Q: One leucine on a strand of the target is met by both a loop and a helix of the binder. The target is an MBL fold metallo-hydrolase from Coriobacteriales, possibly just one domain of it, and the binder is a 72-residue miniprotein.

Target sequence: MTPTLHLSVLASGSKGNAAVVEGPRGSLLIDCGLSWRELTRRAESAGVELRKVTAAILTHEHGDHCSGLGVVRRNLSCELITTAGTAAASRRLLDVPFSLVRHDEAFEVCGMRVELFPTSHDVSDPVGLRLSVANEGDEPQDALGWCTDTGFLTAEALGALRGCRILGIEANHDTSMLAHGPYPSFLKSRVGGETGHLSNAQCAAALPQLVGEGTETVVALHLSQKNNTPGACIRELSEALGAQPLGPQEVSAGSLAEARGRDGSLTICVAGQDEPLVVW

Starting binder: MAVSEEEFEEELEEVERLTPRYSSQFRVFPRRGRESASRRRERDRALEELITALIFRFLYQEMLEEFERRAR

A model of the two together, with the target as the first chain:
């Protein structure tokens, strides 16, 4: 694959999510659970030109993914995109003039082919994305997978995420920390259940089949501040891929922890709540 | 506690009136594909009908929740 897509995770976690993917003909914003002030501050810090954002896609209606869409609509001339189920999911979203897409139909935006796939979360119509750039041959020039807020990886997600150059995937909690942590038992069941969040162990178990020869970067997303640590996350994911965790002085800006594959061709990094993480 | 048939029907008529107002704000994302123009028009119409049905369901459910709240 030829690197064409660039990912900037502006925020990842329960206090807000936003990511920007730069494509050949513009940039795509994935979710916005940030204020305009925070979005612009983080974009500037990451070197992201918000004026190049020509489309925004909403994956689901939880507040940490959608609370900033009103200010995005007011401040950016961009197409707002989601599914019918998500658009009709709350009173707030009924007033947003979304352009509607379907799960079973790929579409093009920002010079990228977008394929949605269902995830398993306690919302109306949750999705993840595969983004790709066309090639003159049979293989895509570049591909990026994005999958957060899911209790398990659906068959569709496993198919769509396989072999991407950049793979953003949820690693929300350490199973032991969730079990022994401060949440009441109904919330532990909700977070750890099939419509909750992906554990570090579930993510780690899936990575060997998702990471292909063309995969350069795995980004762990949506880590719980209460039920995870960057160290626990990177340890599980690096062990699954035979990668070596890096020392603190070797970790890239914006990553909370990092690991490197044996031949140096694979990086595993961890997106955070507070500082942008840029992936080329 | 009890909702009269007349009050229920009046609120239902309001839900029916509001539904197209909300659904008219949405558009089907323009698509370039391999299917024929007539198949594309049918898919677009189906999606427009789906969003309308979902909005109706949302507003209807909101109405029922409000009636339950008043009954408490």
């Amino acid at each position: 694959m030829t690197p064409t897509l660039h990912l900037s995770v502006l925020a990842s976690g329960s206090k807000g999510n936003a990511a920007v993917v730069e494509g050949p003909r513009g940039s795509l914003l994935i979710d916005c659970g940030l204020s305009w002030r925070e979005l612009t501050r983080r974009a500037e810090s990451a070197g992201v030109e918000l004026r190049k954002v020509t489309a925004a896609i909403l994956t689901h209606e939880h507040g940490d993914h959608c609370s900033g869409l009103g200010v995005v609509r007011r401040n950016l001339s961009c197409e707002l995109i989601t599914t019918a189920g998500t658009a009709a999911a709350s009173r707030r979203l009924l007033d947003v003039p979304f352009s509607l897409v379907r799960h079973d139909e790929a579409f093009e935006v920002c010079g990228m082919r977008v394929e949605l796939f269902p995830t398993s979360h306690d919302v109306s119509d949750p999705v993840g994305l595969r983004l790709s750039v066309a090639n003159e041959g049979d293989e895509p020039q570049d591909a990026l997978g994005w999958c957060t807020d899911t209790g398990f990886l659906t068959a569709e997600a496993l198919g769509a995420l396989r072999g991407c150059r950049i793979l953003g995937i949820e690693a929300n909690h350490d199973t032991s920390m969730l079990a022994h942590g401060p949440y009441p038992s109904f919330l532990k069941s909700r977070v750890g259940g099939e419509t909750g969040h992906l554990s570090n162990a579930q993510c780690a178990a899936a990575l060997p089949q998702l990471v292909g020869e063309g995969t350069e970067t795995v980004v762990a997303l949506h880590l719980s501040q209460k039920n995870n640590t960057p160290g626990a996350c990177i340890r599980e994911l690096s062990e699954a891929l035979g990668a070596q965790p890096l020392g603190p002085q070797e970790v890239s800006a914006g990553s909370l922890a990092e690991a490197r594959g044996r031949d140096g061709s694979l990086t595993i990094c961890v997106a955070g709540q507070d500082e942008p993480l840029v992936v080329w | 506690m009890a909702v009269s048939e007349e009050e229920f029907e009046e609120e239902l008529e309001e839900v029916e009136r509001l539904t197209p107002r909300y659904s008219s704000q949405f558009r089907v994302f323009p698509r370039r594909g391999r299917e024929s123009a007539s198949r594309r028009r049918e898919r677009d119409r189906a999606l427009e009908e789906l969003i309308t049905a979902l909005i109706f369901r949302f507003l209807y459910q909101e109405m029922l929740e409000e009636f339950e709240r008043r009954a408490r």

How do the two fit together?

A: Every structure and binding outcome here is computed, not measured. That leucine is the target's Leu100. A binder loop pairs backbone to backbone with its strand, while the binder's second helix lies across Leu100 and the target's helical stretch from Ala84 to Leu94. Each swap changes the binder, and each mutant is compared with the running best, initially the starting design.

Q: What does F26H do?

A: Computed binding goes down sharply. The binder's loop residue Phe26 sits against the target's Ala87, Leu94, Phe98 and Leu100, all nonpolar. Histidine is smaller and has polar ring nitrogens, which probably suit that patch poorly. The mutant has no reliable predicted placement, and the starting design stays.

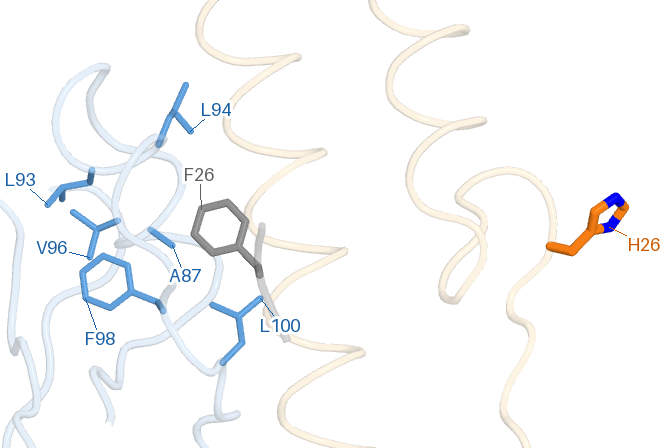
F26H laid onto the earlier pose near Ala87, Leu94, Phe98 and Leu100, with the old side chain gray, the new one orange and target residues blue. Only one of the repeated predictions is pictured each time, with dashes for its possible hydrogen bonds; only those that persist from model to model count as bonds in the text.

Q: And F29T, further along that loop?

A: It brings a large drop in computed binding and is set aside. The binder's Phe29 spreads over the target's Glu79, Ile81, Ser99, Val101, Phe107 and Val109, and its backbone hydrogen-bonds to Leu100. No dependable pose emerges with threonine, which is presumably too short to cover this broad face of the strands.

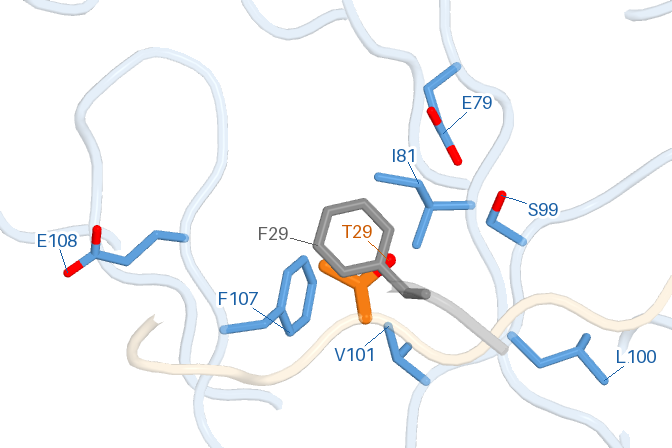
F29T laid onto the earlier pose, with the target's Ile81, Val101 and Phe107.

Q: What about F26Y, L50S, L54E and E62K together?

A: Computed binding goes far down, so none is kept. Tyrosine adds a hydroxyl at the nonpolar Phe26 site. On the binder's second helix, Leu50 and Leu54, which rest on the target's Ala84, turn polar, and Glu62, which forms a salt bridge with the target's Arg91, becomes positive. Any of these could hurt, but the mutant's placement is uncertain and the blame cannot be divided.

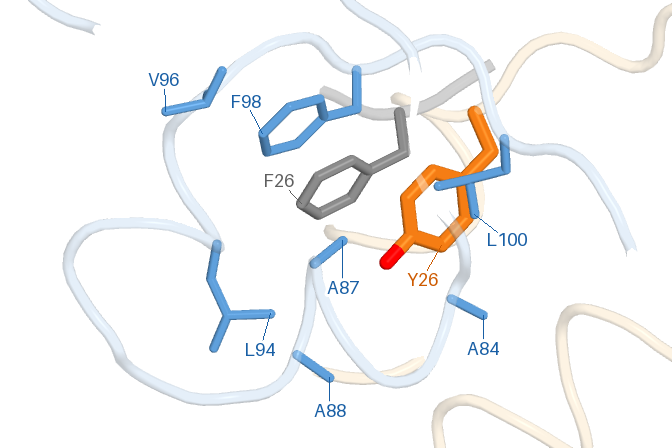
The F26Y swap, with the target's Ala87, Leu94, Phe98 and Leu100.

Q: How does R31H fare?

A: Computed binding goes up, and this mutant becomes the running best. In the binder's loop, Arg31 formed a salt bridge with the target's Glu105. His31 gives that up but still lies against Glu105 and now also meets Phe107, while the binder's Arg40 picks up a salt bridge to Glu105. The gain may come from adding ring contact while that acid still has positive partners.

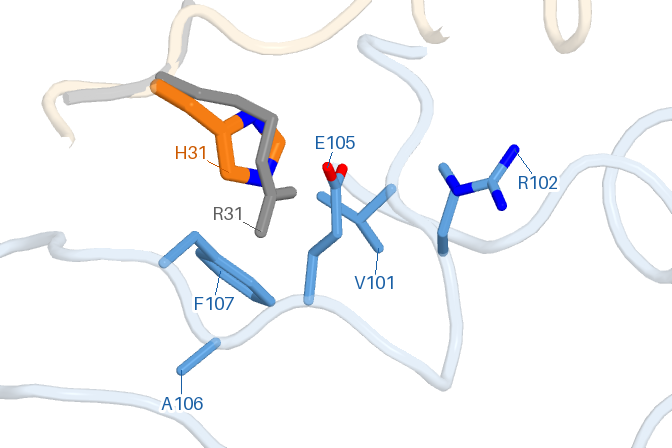
R31H beside the target's Glu105 and Phe107.

Q: What happens with L54D?

A: Down goes computed binding, by a wide margin. The binder's Leu54 covered the target's Ala84 from the second helix. Asp54 instead hydrogen-bonds to the backbone of Gly85, and the bridge from the binder's Arg40 to Glu105 disappears. One hydrogen bond apparently cannot repay lost nonpolar contact and the cost of drawing a charge out of water. Leucine stays.

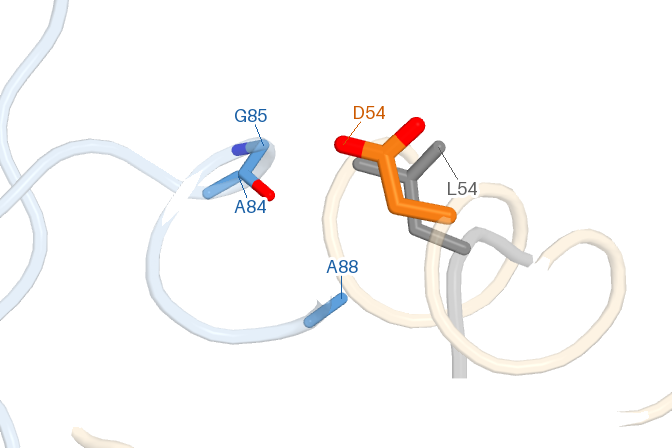
L54D with the target's Ala84, Gly85 and Ala88.

Q: And R27T?

A: Computed binding goes down steeply, leaving the running best as it was. The binder's Arg27 pairs its backbone with the target's Phe98 and Leu100, and in the starting design it also reached Glu79. Threonine could make the same backbone bonds, yet the mutant finds no convincing pose. That suggests the side chain matters too, perhaps for its length or its positive charge near Glu79.

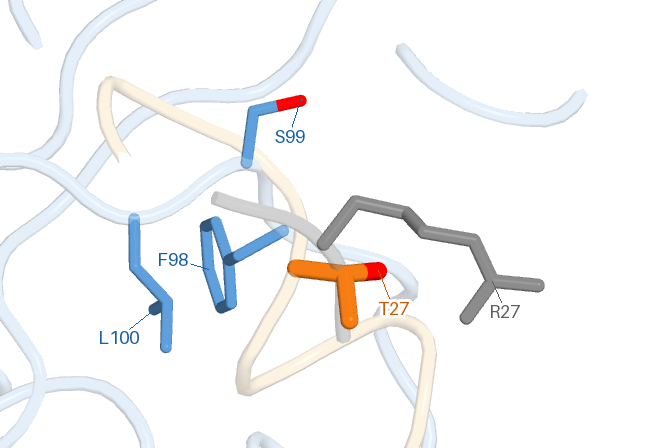
R27T laid onto the earlier pose, along the target's Phe98, Ser99 and Leu100.

Q: What does P30E give?

A: A large fall in computed binding, so proline is retained. The binder's Pro30 only grazes the target's Glu79, and that contact hardly explains why the mutant lacks a trustworthy pose. Glutamate might repel Glu79, or the loop may depend on proline's rigid backbone.

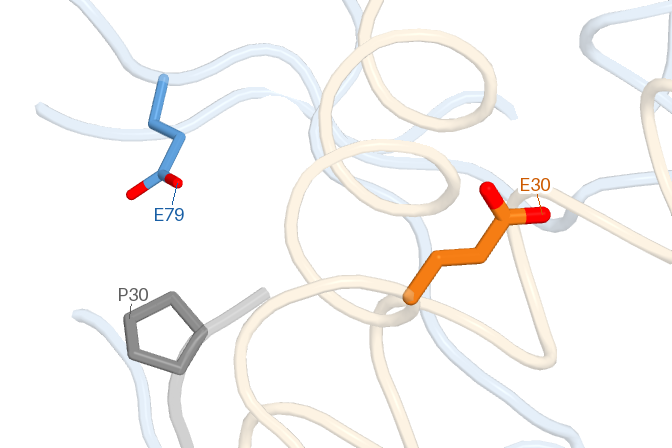
P30E laid onto the earlier pose, near the target's Glu79.

Q: How about F29L, E35D, R43I and L47V as a set?

A: Computed binding goes down heavily, and the set is discarded. In the binder's loop, leucine replaces the Phe29 ring, and position 35 stays negative near the target's Glu105. On the second helix, isoleucine cannot make Arg43's salt bridges to the target's Asp104 and Glu105, and valine shortens the side chain that rested on Leu100 and Arg102. With several swaps and no settled pose, the cause remains open.

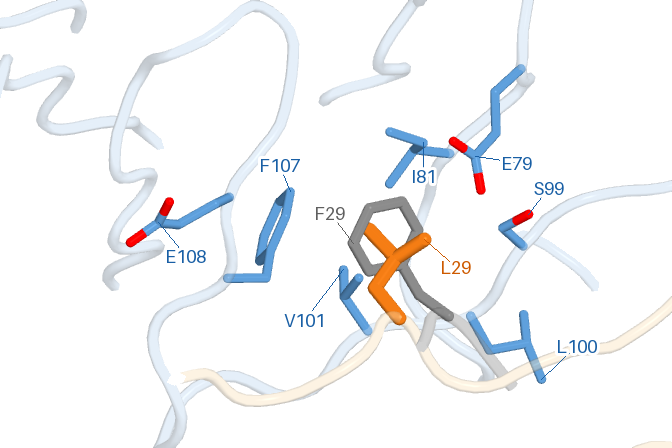
The F29L swap, with the target's Ile81, Val101 and Phe107.

Q: What comes of Q25N?

A: This swap sends computed binding up and is carried forward alongside His31. At the end of the binder's first helix, Gln25 merely brushed the target's Leu94, Asp95, Pro97 and Phe98. The shorter Asn25 hydrogen-bonds to the backbone of Leu94, and the binder's Arg27 now lies against Ser99 and hydrogen-bonds to it. The shorter amide seems to fit the gap better and may help seat the loop.

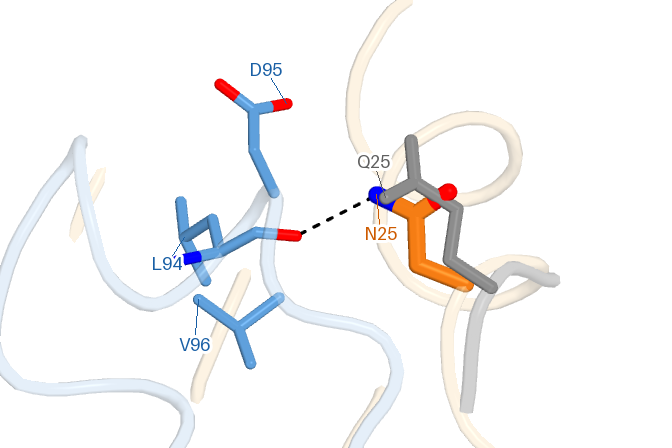
Q25N beside the target's Leu94, Asp95 and Val96.

Q: And R27K, F29H, H31Q and R43K combined?

A: Computed binding holds about level, and the running best is not replaced. The binder's Lys27 keeps the backbone pairing and the contact with Ser99, though not the hydrogen bond to it. His29 loses the target's Ile81 and Ser99 but still covers Val101 and Phe107, and it hydrogen-bonds to Glu79 and the backbone of Glu108.

Gln31 stays against Phe107 and hydrogen-bonds to Glu105 and the backbone of Ala106. Lys43 keeps the bridge to Glu105, loses the one to Asp104 and meets Arg102. Gains and losses may cancel, but in this company a long cation at 27 and a polar ring at 29 are tolerated.

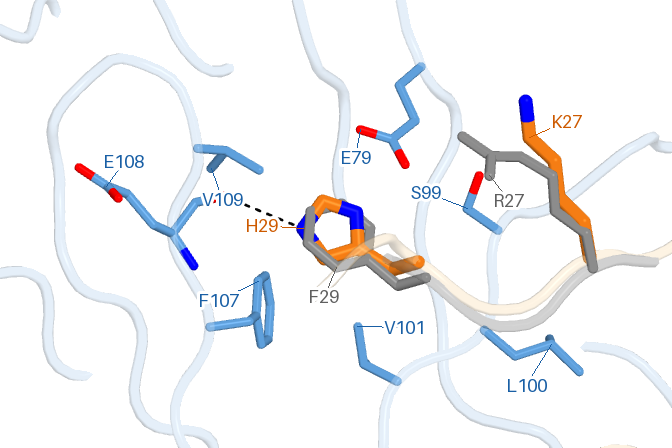
F29H and R27K, with the target's Glu79, Ser99, Val101 and Phe107.

Q: What does P30Y do?

A: Computed binding goes a long way down, and the swap is dropped. Tyrosine replaces the proline that skims the target's Glu79, and the binder can no longer be placed with confidence. Since a neutral ring fares as badly as glutamate, repulsion cannot be the shared cause. Proline more likely holds the binder's loop in shape beside Phe29.

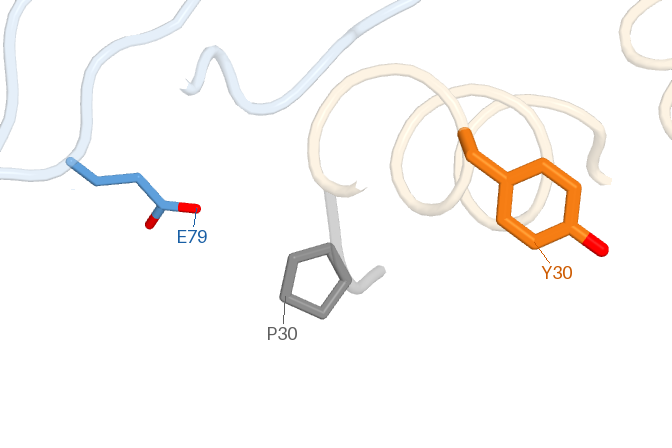
P30Y laid onto the earlier pose, near the target's Glu79.

Q: What about E16Y, H31Q, R32L and R43K together?

A: Up goes computed binding, and all four join Asn25 in the running best. The binder's Gln31 keeps histidine's contacts with the target's Glu105 and Phe107, adds Val101 and Arg102, and hydrogen-bonds to the backbones of Arg102 and Glu105. Arg32 had no lasting contact in the previous best, whereas Leu32 rests on Ala106 and Phe107 and pairs its backbone with Ala106.

Lys43 bridges to Glu105 but not Asp104, and it lies against Arg102 without the close charge clash Arg43 had there. The binder's Asp44 also gains a salt bridge to Arg102. Position 16, on the first helix, has no steady contact before or after. A longer, snugger stretch of loop contact is a plausible reason for the gain, but no single swap can be credited.

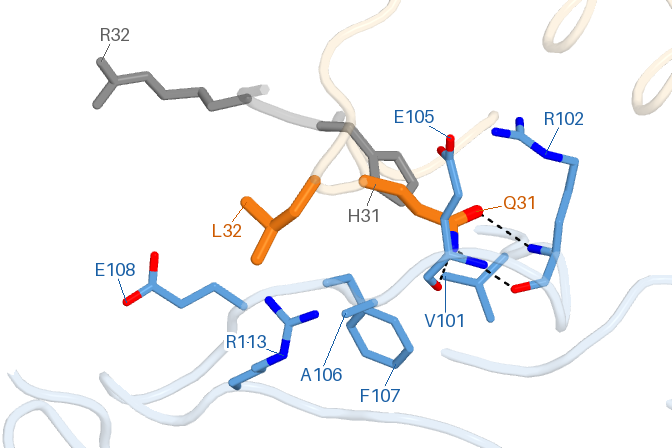
H31Q and R32L, with the target's Arg102, Glu105, Ala106 and Phe107.

Q: And L18A?

A: There is little change in computed binding, so Leu18 stays. From the binder's first helix it only just reached the target's Arg91. Alanine loses that touch, and the binder's Glu62 no longer packs against Arg91. Both contacts appear to be marginal.

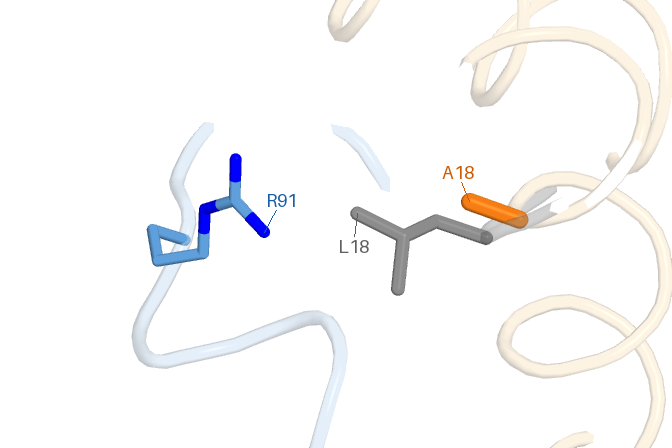
L18A near the target's Arg91.

Q: How does L50V do?

A: Computed binding stays roughly where it is, and the swap is not adopted. Leu50, on the binder's second helix, rests on the target's Ala84, which valine scarcely reaches. Close packing from this position seems dispensable, at least with a side chain that remains nonpolar.

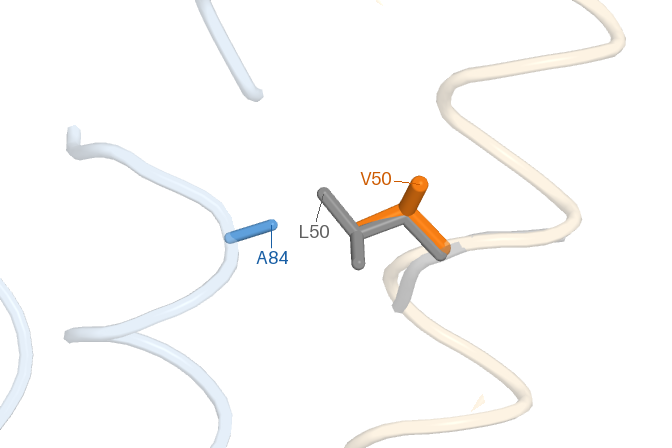
L50V beside the target's Ala84.

Q: What happens with R27L?

A: Computed binding goes down drastically, and arginine remains. In the running best, the binder's Arg27 forms a salt bridge with the target's Glu79 and hydrogen-bonds to Ser99, on top of its backbone pairing. Leucine's side chain can do neither, and no firm pose is predicted. With threonine also poor and lysine tolerated in combination, a long, positive side chain looks like the requirement.

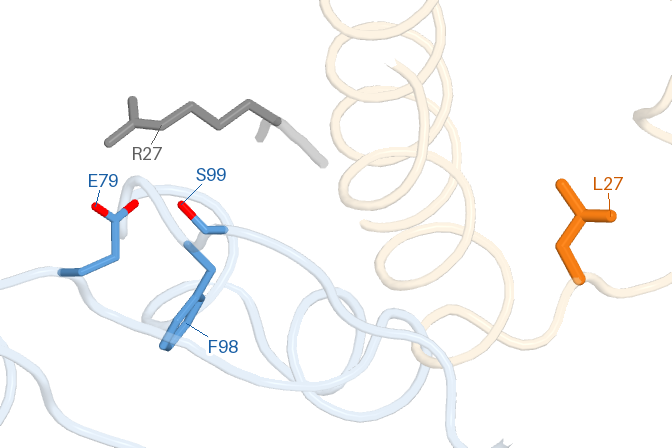
R27L laid onto the earlier pose, with the target's Glu79, Phe98 and Ser99.

Q: Which design comes out best overall?

A: The one that differs from the start by E16Y, Q25N, R31Q, R32L and R43K. Its computed binding is far above the starting design's, and its interface is confidently predicted.

Its sequence: MAVSEEEFEEELEEVYRLTPRYSSNFRVFPQLGRESASRRREKDRALEELITALIFRFLYQEMLEEFERRAR

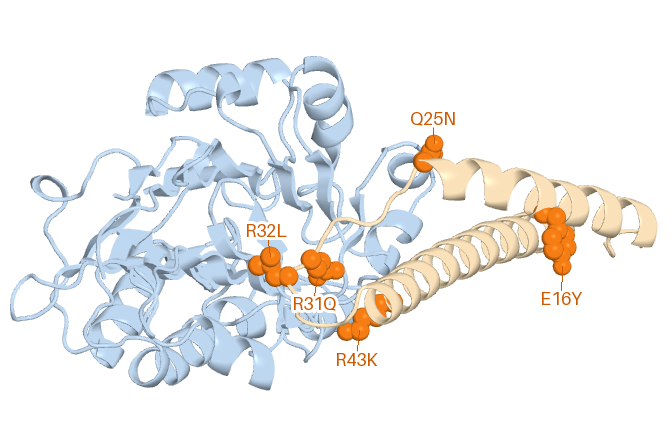
The whole final complex, with the target pale blue, the binder pale orange and the side chains that differ from the start as orange spheres.

Q: What does this target want from a binder?

A: The predictions favor a loop paired with the target's backbone at Phe98 and Leu100. In that loop they favor phenylalanine at binder position 26 for the patch around Leu94, a long cation at 27 near Glu79, a flat ring at 29 over Val101 and Phe107, and proline at 30. Asparagine at 25 adds a hydrogen bond to Leu94's backbone. Gln31 and Leu32 extend the contact to Ala106 and Phe107, though their support comes only from combined swaps.

On the second helix, the best model has nonpolar residues at 47, 51, 54, 55 and 58, flanked by Lys43, Asp44 and Glu62, which pair with the target's Glu105, Arg102 and Arg91. Among these, only position 54 is changed alone. Positions 18 and 50 tolerate smaller nonpolar side chains.

The predictions argue against histidine at 26, shorter uncharged residues at 27, a small side chain at 29, an acid at 54, and replacing Pro30, however little of the target it touches.